# A minibinder for the Mrr N-terminal domain protein of Leptospira interrogans

The target, Mrr N-terminal domain protein: MSIPDFQSAMLPILKILNEKRESSTSTIRDGVAIVFKTTEQERRELLPSGKTRIFDNRVAWSITYLKMAGLIQSPKRSFYSITNEGSQFLKTNPERIDNNVLQQFESFQEKKFKTNMLQGDSLGVNEYIQTPDEMMETGYSKIRKDLAEELLNKIKSCNPYFFESIVLDLLIKLGYGGSDEKIKSNKEIK

The starting binder: QLSESVRESALEYFPFLQPQYLKLLKKSKNGGSITIAEIAKQMGDEMEAFLEVQMELEADAEEESQ

Backbone model:
């Protein structure tokens, strides 16, 4: 049996949470493994770096996308429950949840660019089925990193407020800053 | 506070995101419909989501290593 891609795991996860109401990440992983008949050997397979299990990484991103869409919520760290919107969506008897389906939810639209904004990418217009971690570790990011460095140099010359805002937001999320008032003020000035 | 490992992963992820925004930034400069503020918000939201996943995966690894 193969490990499911993170989009294929979304519907089973939502169904598990509809049945159990609140579940830990570990319980969700076990439920997904049952649905896809993922073996214990497959569950131990690692990303190329050797730091993270492929299965755990994919389930974690499936949960995160469902949460971004507002279909599940996290009442406390590492625990999740279905929302009213998630329950109502299941009543429509969906065959699959993928990123295209998630686009219908306003909460997801607010957190992700619509698919059509990414059309024209040199690698195609489809969303990648790999997780961010998978894309970084398979060497895909090497080519895009070179392009990103060129763009960063141009951003610094054109709009210091844009660059500063991204860097400050990143530093606050990494735990360097004690307040985010500066970031909010800069965004409002725009 | 974030661990050193999570911080390193996030700092590696930031330059990975930038090619996805190259075309959007170019469109913004050429009078496109998306603003620079919207680009900054989207990148911040993606970084936040990435951080949350890394923290969850780190917590799981620590439990197993007891």
């Amino acid at each position: 049996m193969s490990i499911p891609d993170f989009q294929s795991a979304m519907l089973p996860i939502l169904k598990i949470l509809n049945e159990k109401r609140e579940s830990s990440t570990s319980t969700i992983r076990d439920g997904v493994a049952i649905v896809f008949k993922t073996t214990e050997q497959e569950r131990r397979e690692l990303l190329p770096s050797g730091k993270t299990r492929i299965f755990d990484n994919r389930v974690a991103w499936s949960i995160t996308y469902l949460k971004m869409a507002g279909l599940i919520q996290s009442p406390k760290r590492s625990f999740y429950s279905i929302t009213n919107e998630g329950s109502q969506f299941l009543k429509t008897n969906p065959e699959r949840i993928d990123n295209n389906v998630l686009q219908q939810f306003e909460s997801f639209q607010e957190k992700k660019f619509k698919t059509n904004m990414l059309q024209g990418d040199s690698l195609g217009v489809n969303e990648y089925i790999q997780t961010p971690d998978e894309m970084m570790e398979t060497g895909y990011s090497k080519i895009r990193k070179d392009l990103a460095e060129e763009l960063l140099n141009k951003i610094k010359s054109c709009n210091p407020y844009f660059f500063e805002s991204i860097v400050l937001d990143l530093l606050i999320k990494l735990g360097y800053g004690g307040s985010d008032e500066k970031i909010k003020s800069n965004k409002e000035i725009k | 506070q974030l661990s050193e490992s999570v911080r390193e992963s996030a700092l590696e992820y930031f330059p990975f995101l930038q090619p996805q925004y190259l075309k959007l930034l170019k469109k913004s400069k050429n009078g496109g419909s998306i603003t620079i503020a919207e680009i900054a918000k989207q990148m911040g939201d993606e970084m936040e989501a990435f951080l949350e996943v890394q923290m969850e995966l780190e917590a799981d690894a620590e439990e197993e290593s007891q």

All structures here were modelled, and every effect on binding is a prediction, not a measurement.

## The first helix and its neighbours

The first candidate put glutamine in place of Arg7 and glutamate in place of Lys23, two first-helix binder residues without steady target contacts. With these swaps, predicted binding held steady. The pose shifted, but neither replacement found a partner, and the starting design remained the parent sequence, the one on which further swaps were made.

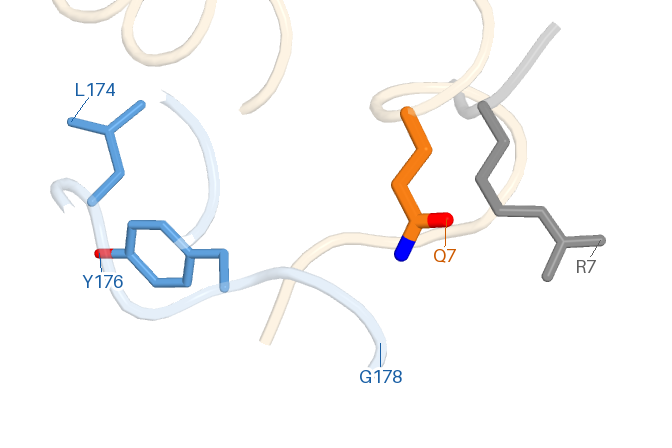
Glutamine (orange) in place of the binder's Arg7 (gray), with target residues Leu174 and Tyr176 in blue. Each close-up shows one of several predicted models, with close polar atoms joined by dashes; the text counts only contacts that most of the models share.

Next came tyrosine in place of Leu25 and, on the second helix, lysine in place of Ala40. Neither original had a steady contact. According to the prediction, the pair made the binder better at holding the target. In a shifted pose, both packed against the target's Phe162. Tyr25 also hydrogen-bonded to its Asn159, while Lys40 met its Ile166 and hydrogen-bonded to Ser165. Longer side chains with polar tips probably suited this partly greasy patch. Both swaps were kept.

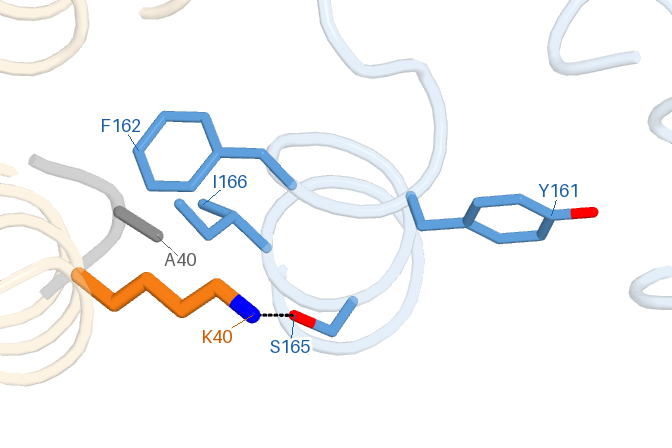
Lysine in place of Ala40, near the target's Phe162, Ser165 and Ile166.

Glutamate in place of Leu22, which lay against the target's Lys154, was paired with phenylalanine in place of the new Lys40. Carrying these, the binder was severely impaired in predicted binding, and no reliable pose emerged. Lost leucine packing or a rigid ring unable to bond to Ser165 could have been responsible.

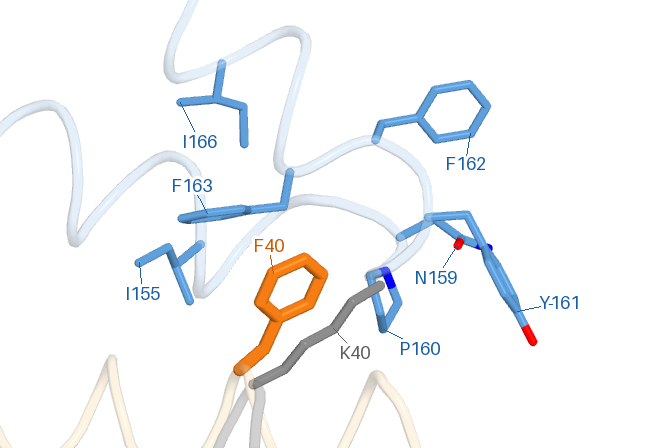
Phenylalanine in place of Lys40, near the target's Phe162 and Ile166.

Another candidate had arginine in place of Glu4, which had no steady partner, and tyrosine in place of Ser9, which grazed the target's Lys51. The change seemed to hurt modelled binding. The pose moved, yet Arg4 found no partner and Tyr9 still only grazed Lys51, so the contacts left the decline unexplained.

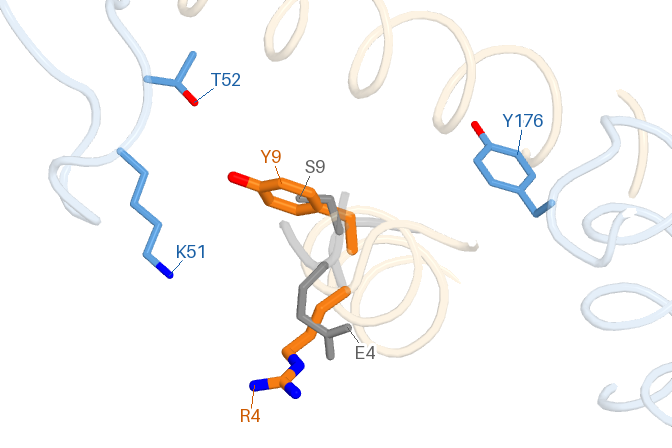
Tyrosine in place of Ser9 and arginine in place of Glu4, with the target's Lys51 and Tyr176.

## The second helix at the target's Trp61 and Thr25

Phenylalanine in place of Ala49 came with aspartate in place of Glu56. The alanine had rested on the target's Trp61, and the glutamate had hydrogen-bonded to its Thr25 and Ser78. Applied to the parent sequence, the swaps strongly disfavored predicted binding, leaving no dependable pose. The ring may have crowded Trp61, or the shorter acid may have fallen short of its partners.

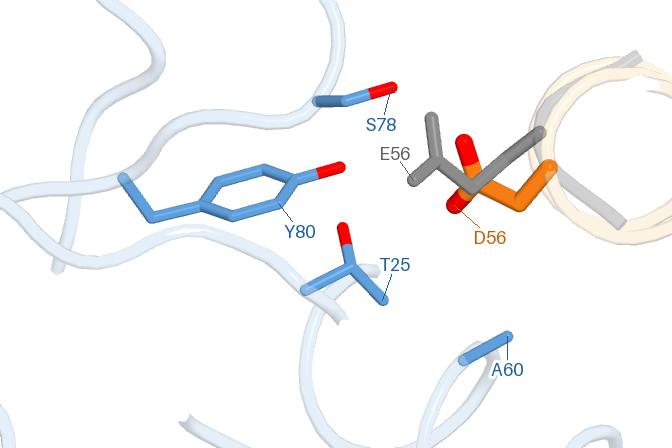
Aspartate in place of Glu56, laid onto the earlier pose near the target's Thr25 and Ser78.

## Around the target's Leu151, Phe162 and Phe113

Back on the first helix, leucine went in place of Gln18, which brushed the target's Phe163, and arginine in place of Lys27, which had no steady contact. This variant was predicted to be a stronger binder than the parent sequence. Leu18 packed on the target's Leu152, while Arg27 just reached its Met117. A greasy side chain plausibly suited those hydrophobic surroundings better than an amide, though neither swap was tried alone. Both were carried forward.

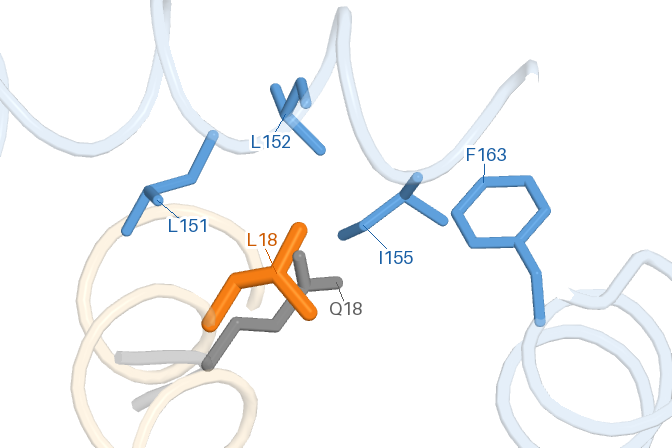
Leucine in place of Gln18, near the target's Leu151, Leu152, Ile155 and Phe163.

Isoleucine in place of Tyr25 was combined with leucine in place of Gln42. The tyrosine had engaged the target's Asn159 and Phe162, and the glutamine had hydrogen-bonded to its backbone from Lys111 to Phe113. With these swaps, computed binding stayed about level. The hydrogen bonds vanished, but Ile25 still met Phe162, Leu42 packed on the target's Phe113 and Lys114, and the binder's Arg27 gained a salt bridge to Asp121. These contacts perhaps compensated. The parent sequence stood.

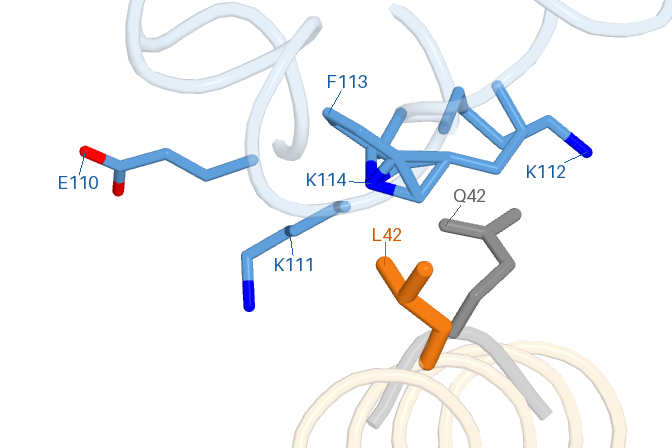
Leucine in place of Gln42, beside the target's Lys111, Lys112, Phe113 and Lys114.

Then came histidine in place of Pro19, which packed on the target's Ala148, and lysine back in place of Arg27, which skimmed its Met117. According to the prediction, the binder was no better or worse at holding the target. His19 hydrogen-bonded to the target's Glu150 and leaned on Lys154, while Lys27 had no steady contact. Arginine at 27 thus looked dispensable, unless the histidine masked its loss. Neither swap was adopted.

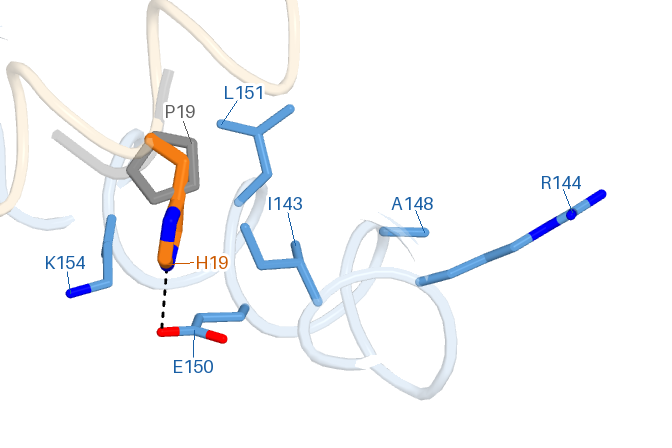
Histidine in place of Pro19, near the target's Ala148, Glu150 and Lys154.

## The target's Glu110 and Leu174

On the second helix, asparagine went in place of Lys41, which hydrogen-bonded to the backbone of the target's Glu110, and phenylalanine in place of Leu51, which packed on its Leu174. Carrying both, the binder was greatly impaired in modelled binding. Asn41 made no steady contact. Phe51 still met Leu174, but the binder's Leu2 and Arg7 lost their hold on that residue, suggesting that the ring disturbed the surrounding packing.

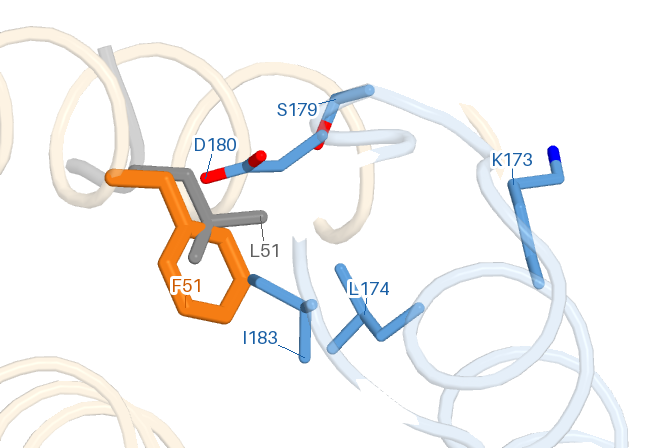
Phenylalanine in place of Leu51, near the target's Lys173 and Leu174.

Arginine in place of the same Lys41 came with alanine in place of Gly44, which grazed the target's Lys173. The change seemed to do nothing to predicted binding, and was not kept. Arg41 only brushed Glu110, and Ala44 had no steady partner. Since the Glu110 bond could go at little apparent cost, Phe51 became the likelier culprit in the previous candidate.

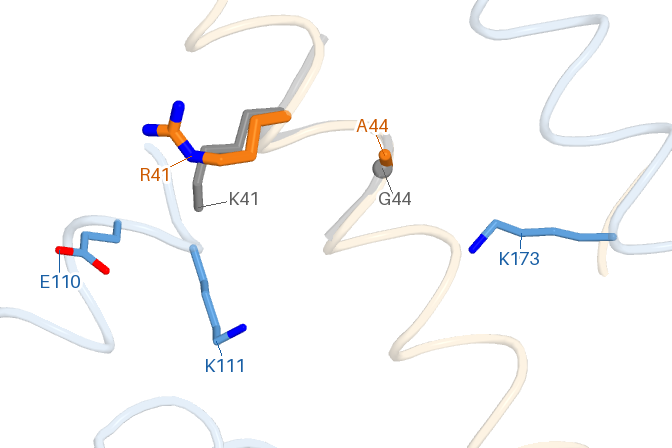
Arginine in place of Lys41 and alanine in place of Gly44, near the target's Glu110, Lys111 and Lys173.

The next candidate had lysine in place of Arg7 and glutamate in place of Met47. By now the arginine hydrogen-bonded to the backbone of the target's Leu174 and packed on Tyr176, while the methionine lay on its Leu170. Applied to the parent sequence, the pair sharply disfavored computed binding. Neither replacement held a contact, the pose shifted, and the binder's Leu2, Leu11 and Phe14 lost packing too. A charge facing Leu170 was probably costly, although losing the arginine may also have mattered in this pose.

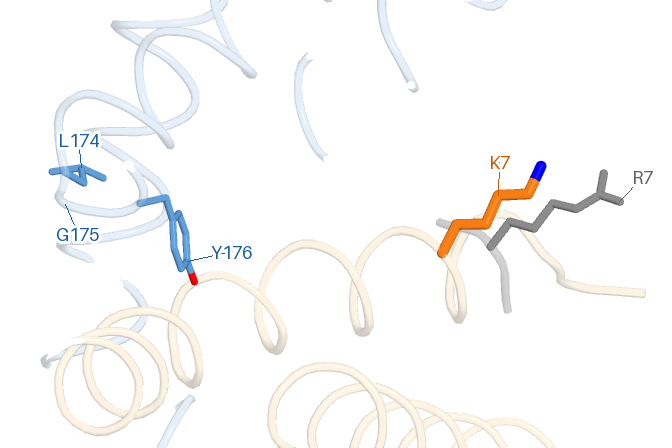
Lysine in place of Arg7, near the target's Leu174, Gly175 and Tyr176.

## The surface around the target's Trp61 and Ala60

Leucine in place of Phe50 was tried with methionine in place of Val53. Both originals packed on the target's Trp61, and the valine also met its Ala60 and Thr64. This variant was predicted to be a far weaker binder than the parent sequence, with no trustworthy pose. The site may need an aromatic ring beside a compact side chain, and the swaps removed both.

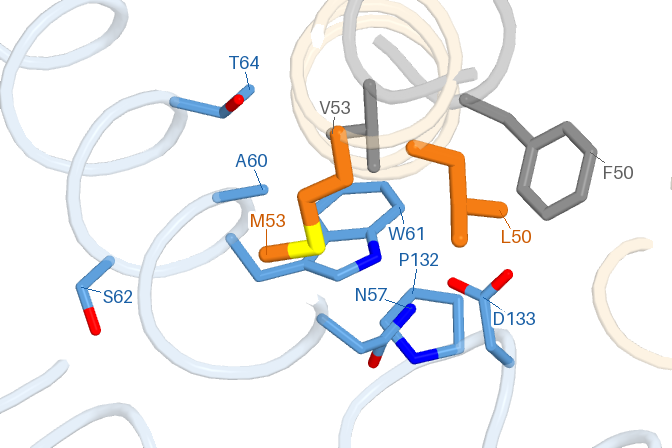
Methionine in place of Val53 and leucine in place of Phe50, laid onto the earlier pose near the target's Ala60, Trp61 and Thr64.

Tyrosine in place of Leu18, which packed on the target's Leu152, came with tryptophan in place of Glu46, which formed a salt bridge with its Lys112. With these swaps, predicted binding weakened drastically, and the model found no convincing pose. Either ring might have been too bulky, and tryptophan could not preserve the charge pair.

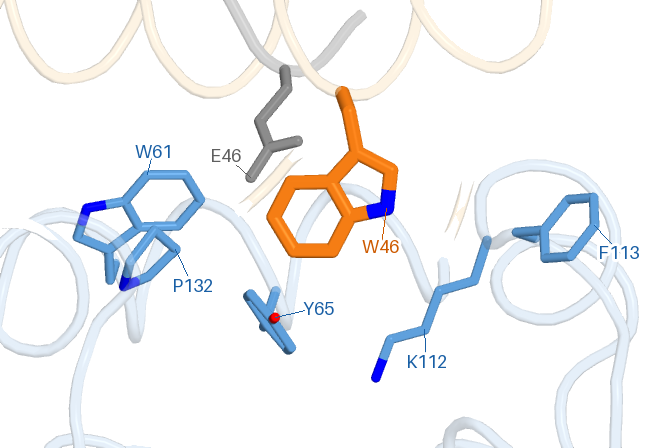
Tryptophan in place of Glu46, near the target's Trp61, Lys112 and Phe113.

Next, phenylalanine went in place of Tyr13, which packed on the target's Pro132 and Met136, and methionine in place of Glu56, then hydrogen-bonded to its Thr25, Ser78 and Tyr80. According to the prediction, the pair made the binder better at holding the target. Phe13 kept the same partners, while Met56 packed on the target's Thr25, Ala60 and Ile63. The binder's Asp60 gained a hydrogen bond to Thr25, and Glu62 a salt bridge to Arg77, though packing on the target's Phe113 diminished. Position 56 may reward reach and hydrophobic packing more than charge, but its contribution was not isolated. This became the parent sequence.

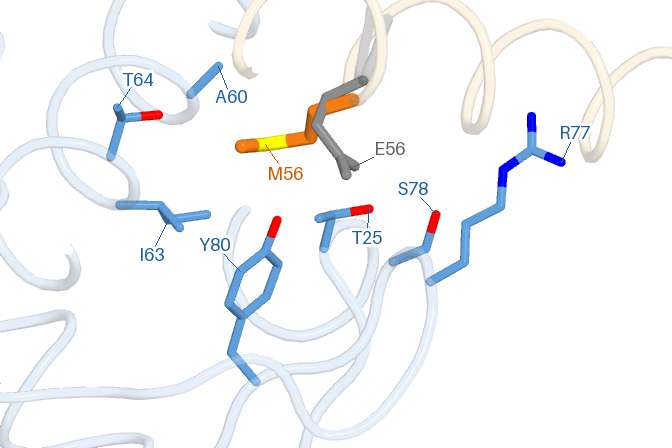
Methionine in place of Glu56, near the target's Thr25, Ala60, Ile63 and Ser78.

Arginine in place of Leu18 was paired with phenylalanine in place of Leu57. Leu18 now only skimmed the target's Leu151, Ile155 and Phe163, while Leu57 packed on its Asp56 and Ala60. Carrying these swaps, the binder was badly impaired in predicted binding and had no credible pose. A charge among greasy residues, or a ring crowding the target's helix, could explain it.

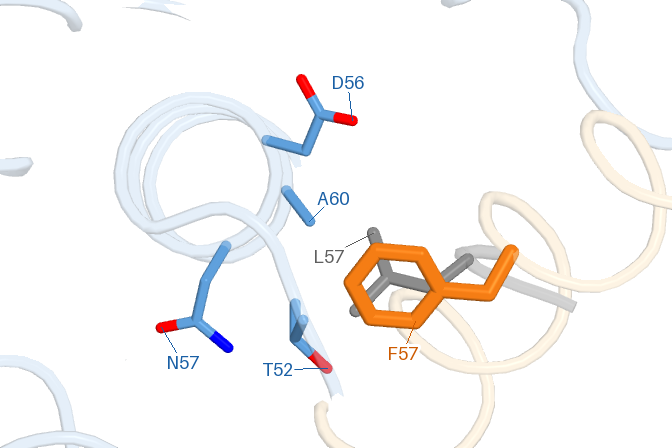
Phenylalanine in place of Leu57, laid onto the earlier pose near the target's Asp56 and Ala60.

## The target's Lys173 and Leu174

Aspartate in place of the contact-free Glu4 came with serine in place of Leu51, which now lightly touched the target's Lys173 and Leu174. The change seemed to hurt modelled binding greatly. Neither replacement made a steady contact, the pose shifted, and the binder's Leu2, Arg7 and Leu11 lost contacts with Leu174. Similar losses had accompanied phenylalanine at 51, suggesting that leucine was the right size to support this cluster.

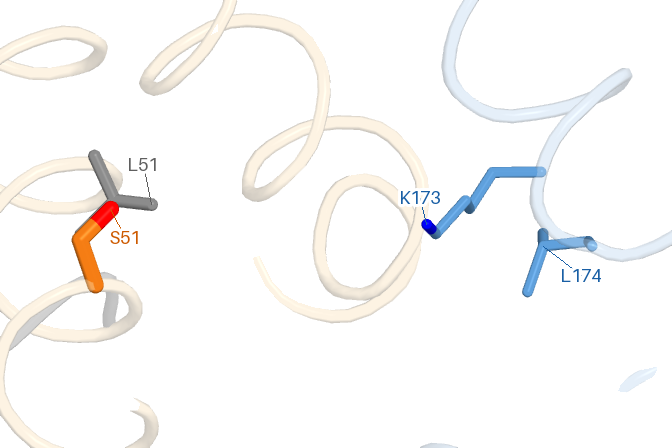
Serine in place of Leu51, near the target's Lys173 and Leu174.

## What this target wants from a binder

The best design carried Phe13, Leu18, Tyr25, Arg27, Lys40 and Met56. It was predicted to bind far better than the start, with a confidently modelled interface.

Its sequence: QLSESVRESALEFFPFLLPQYLKLYKRSKNGGSITIAEIKKQMGDEMEAFLEVQMMLEADAEEESQ

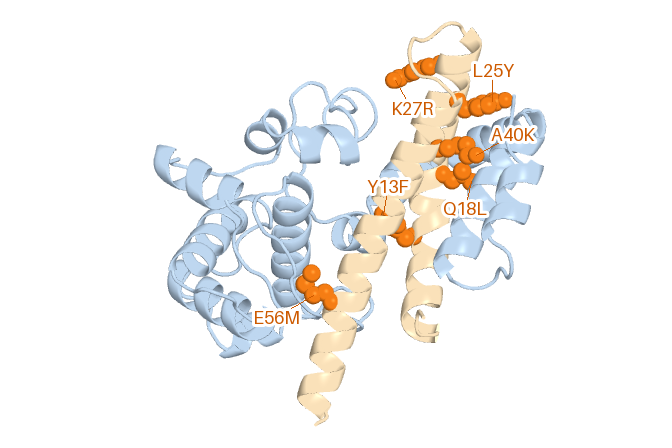
The final complex, with the target pale blue, the binder pale orange and the changed side chains as orange spheres.

The predictions favored broad hydrophobic coverage. The binder's Ala49, Phe50 and Val53 fitted around the target's Trp61, with Met56 and Leu57 against its Ala60. Binder residues Phe13 and Phe16 covered the target's Met136, and Phe14 and Met47 its Leu170. Leucines at 2 and 11 joined Arg7 on the target's Leu174, apparently supported by Leu51. Leucine also suited position 18, and long side chains with nonpolar bulk at 25 and 40 suited the target's Phe162.

Charge complemented that packing: the binder's acids at 12, 46, 52, 60, 62 and 64 paired with target lysines and arginines. Positions 19, 27, 41, 42 and 44 looked more forgiving.

Because swaps came in pairs, individual blame remains uncertain. Still, the predictions argued against new rings at 18, 40, 46, 49, 51 and 57, charges at 18, 22 and 47, shorter side chains at 51 and 56, and reshaping Phe50 and Val53 together.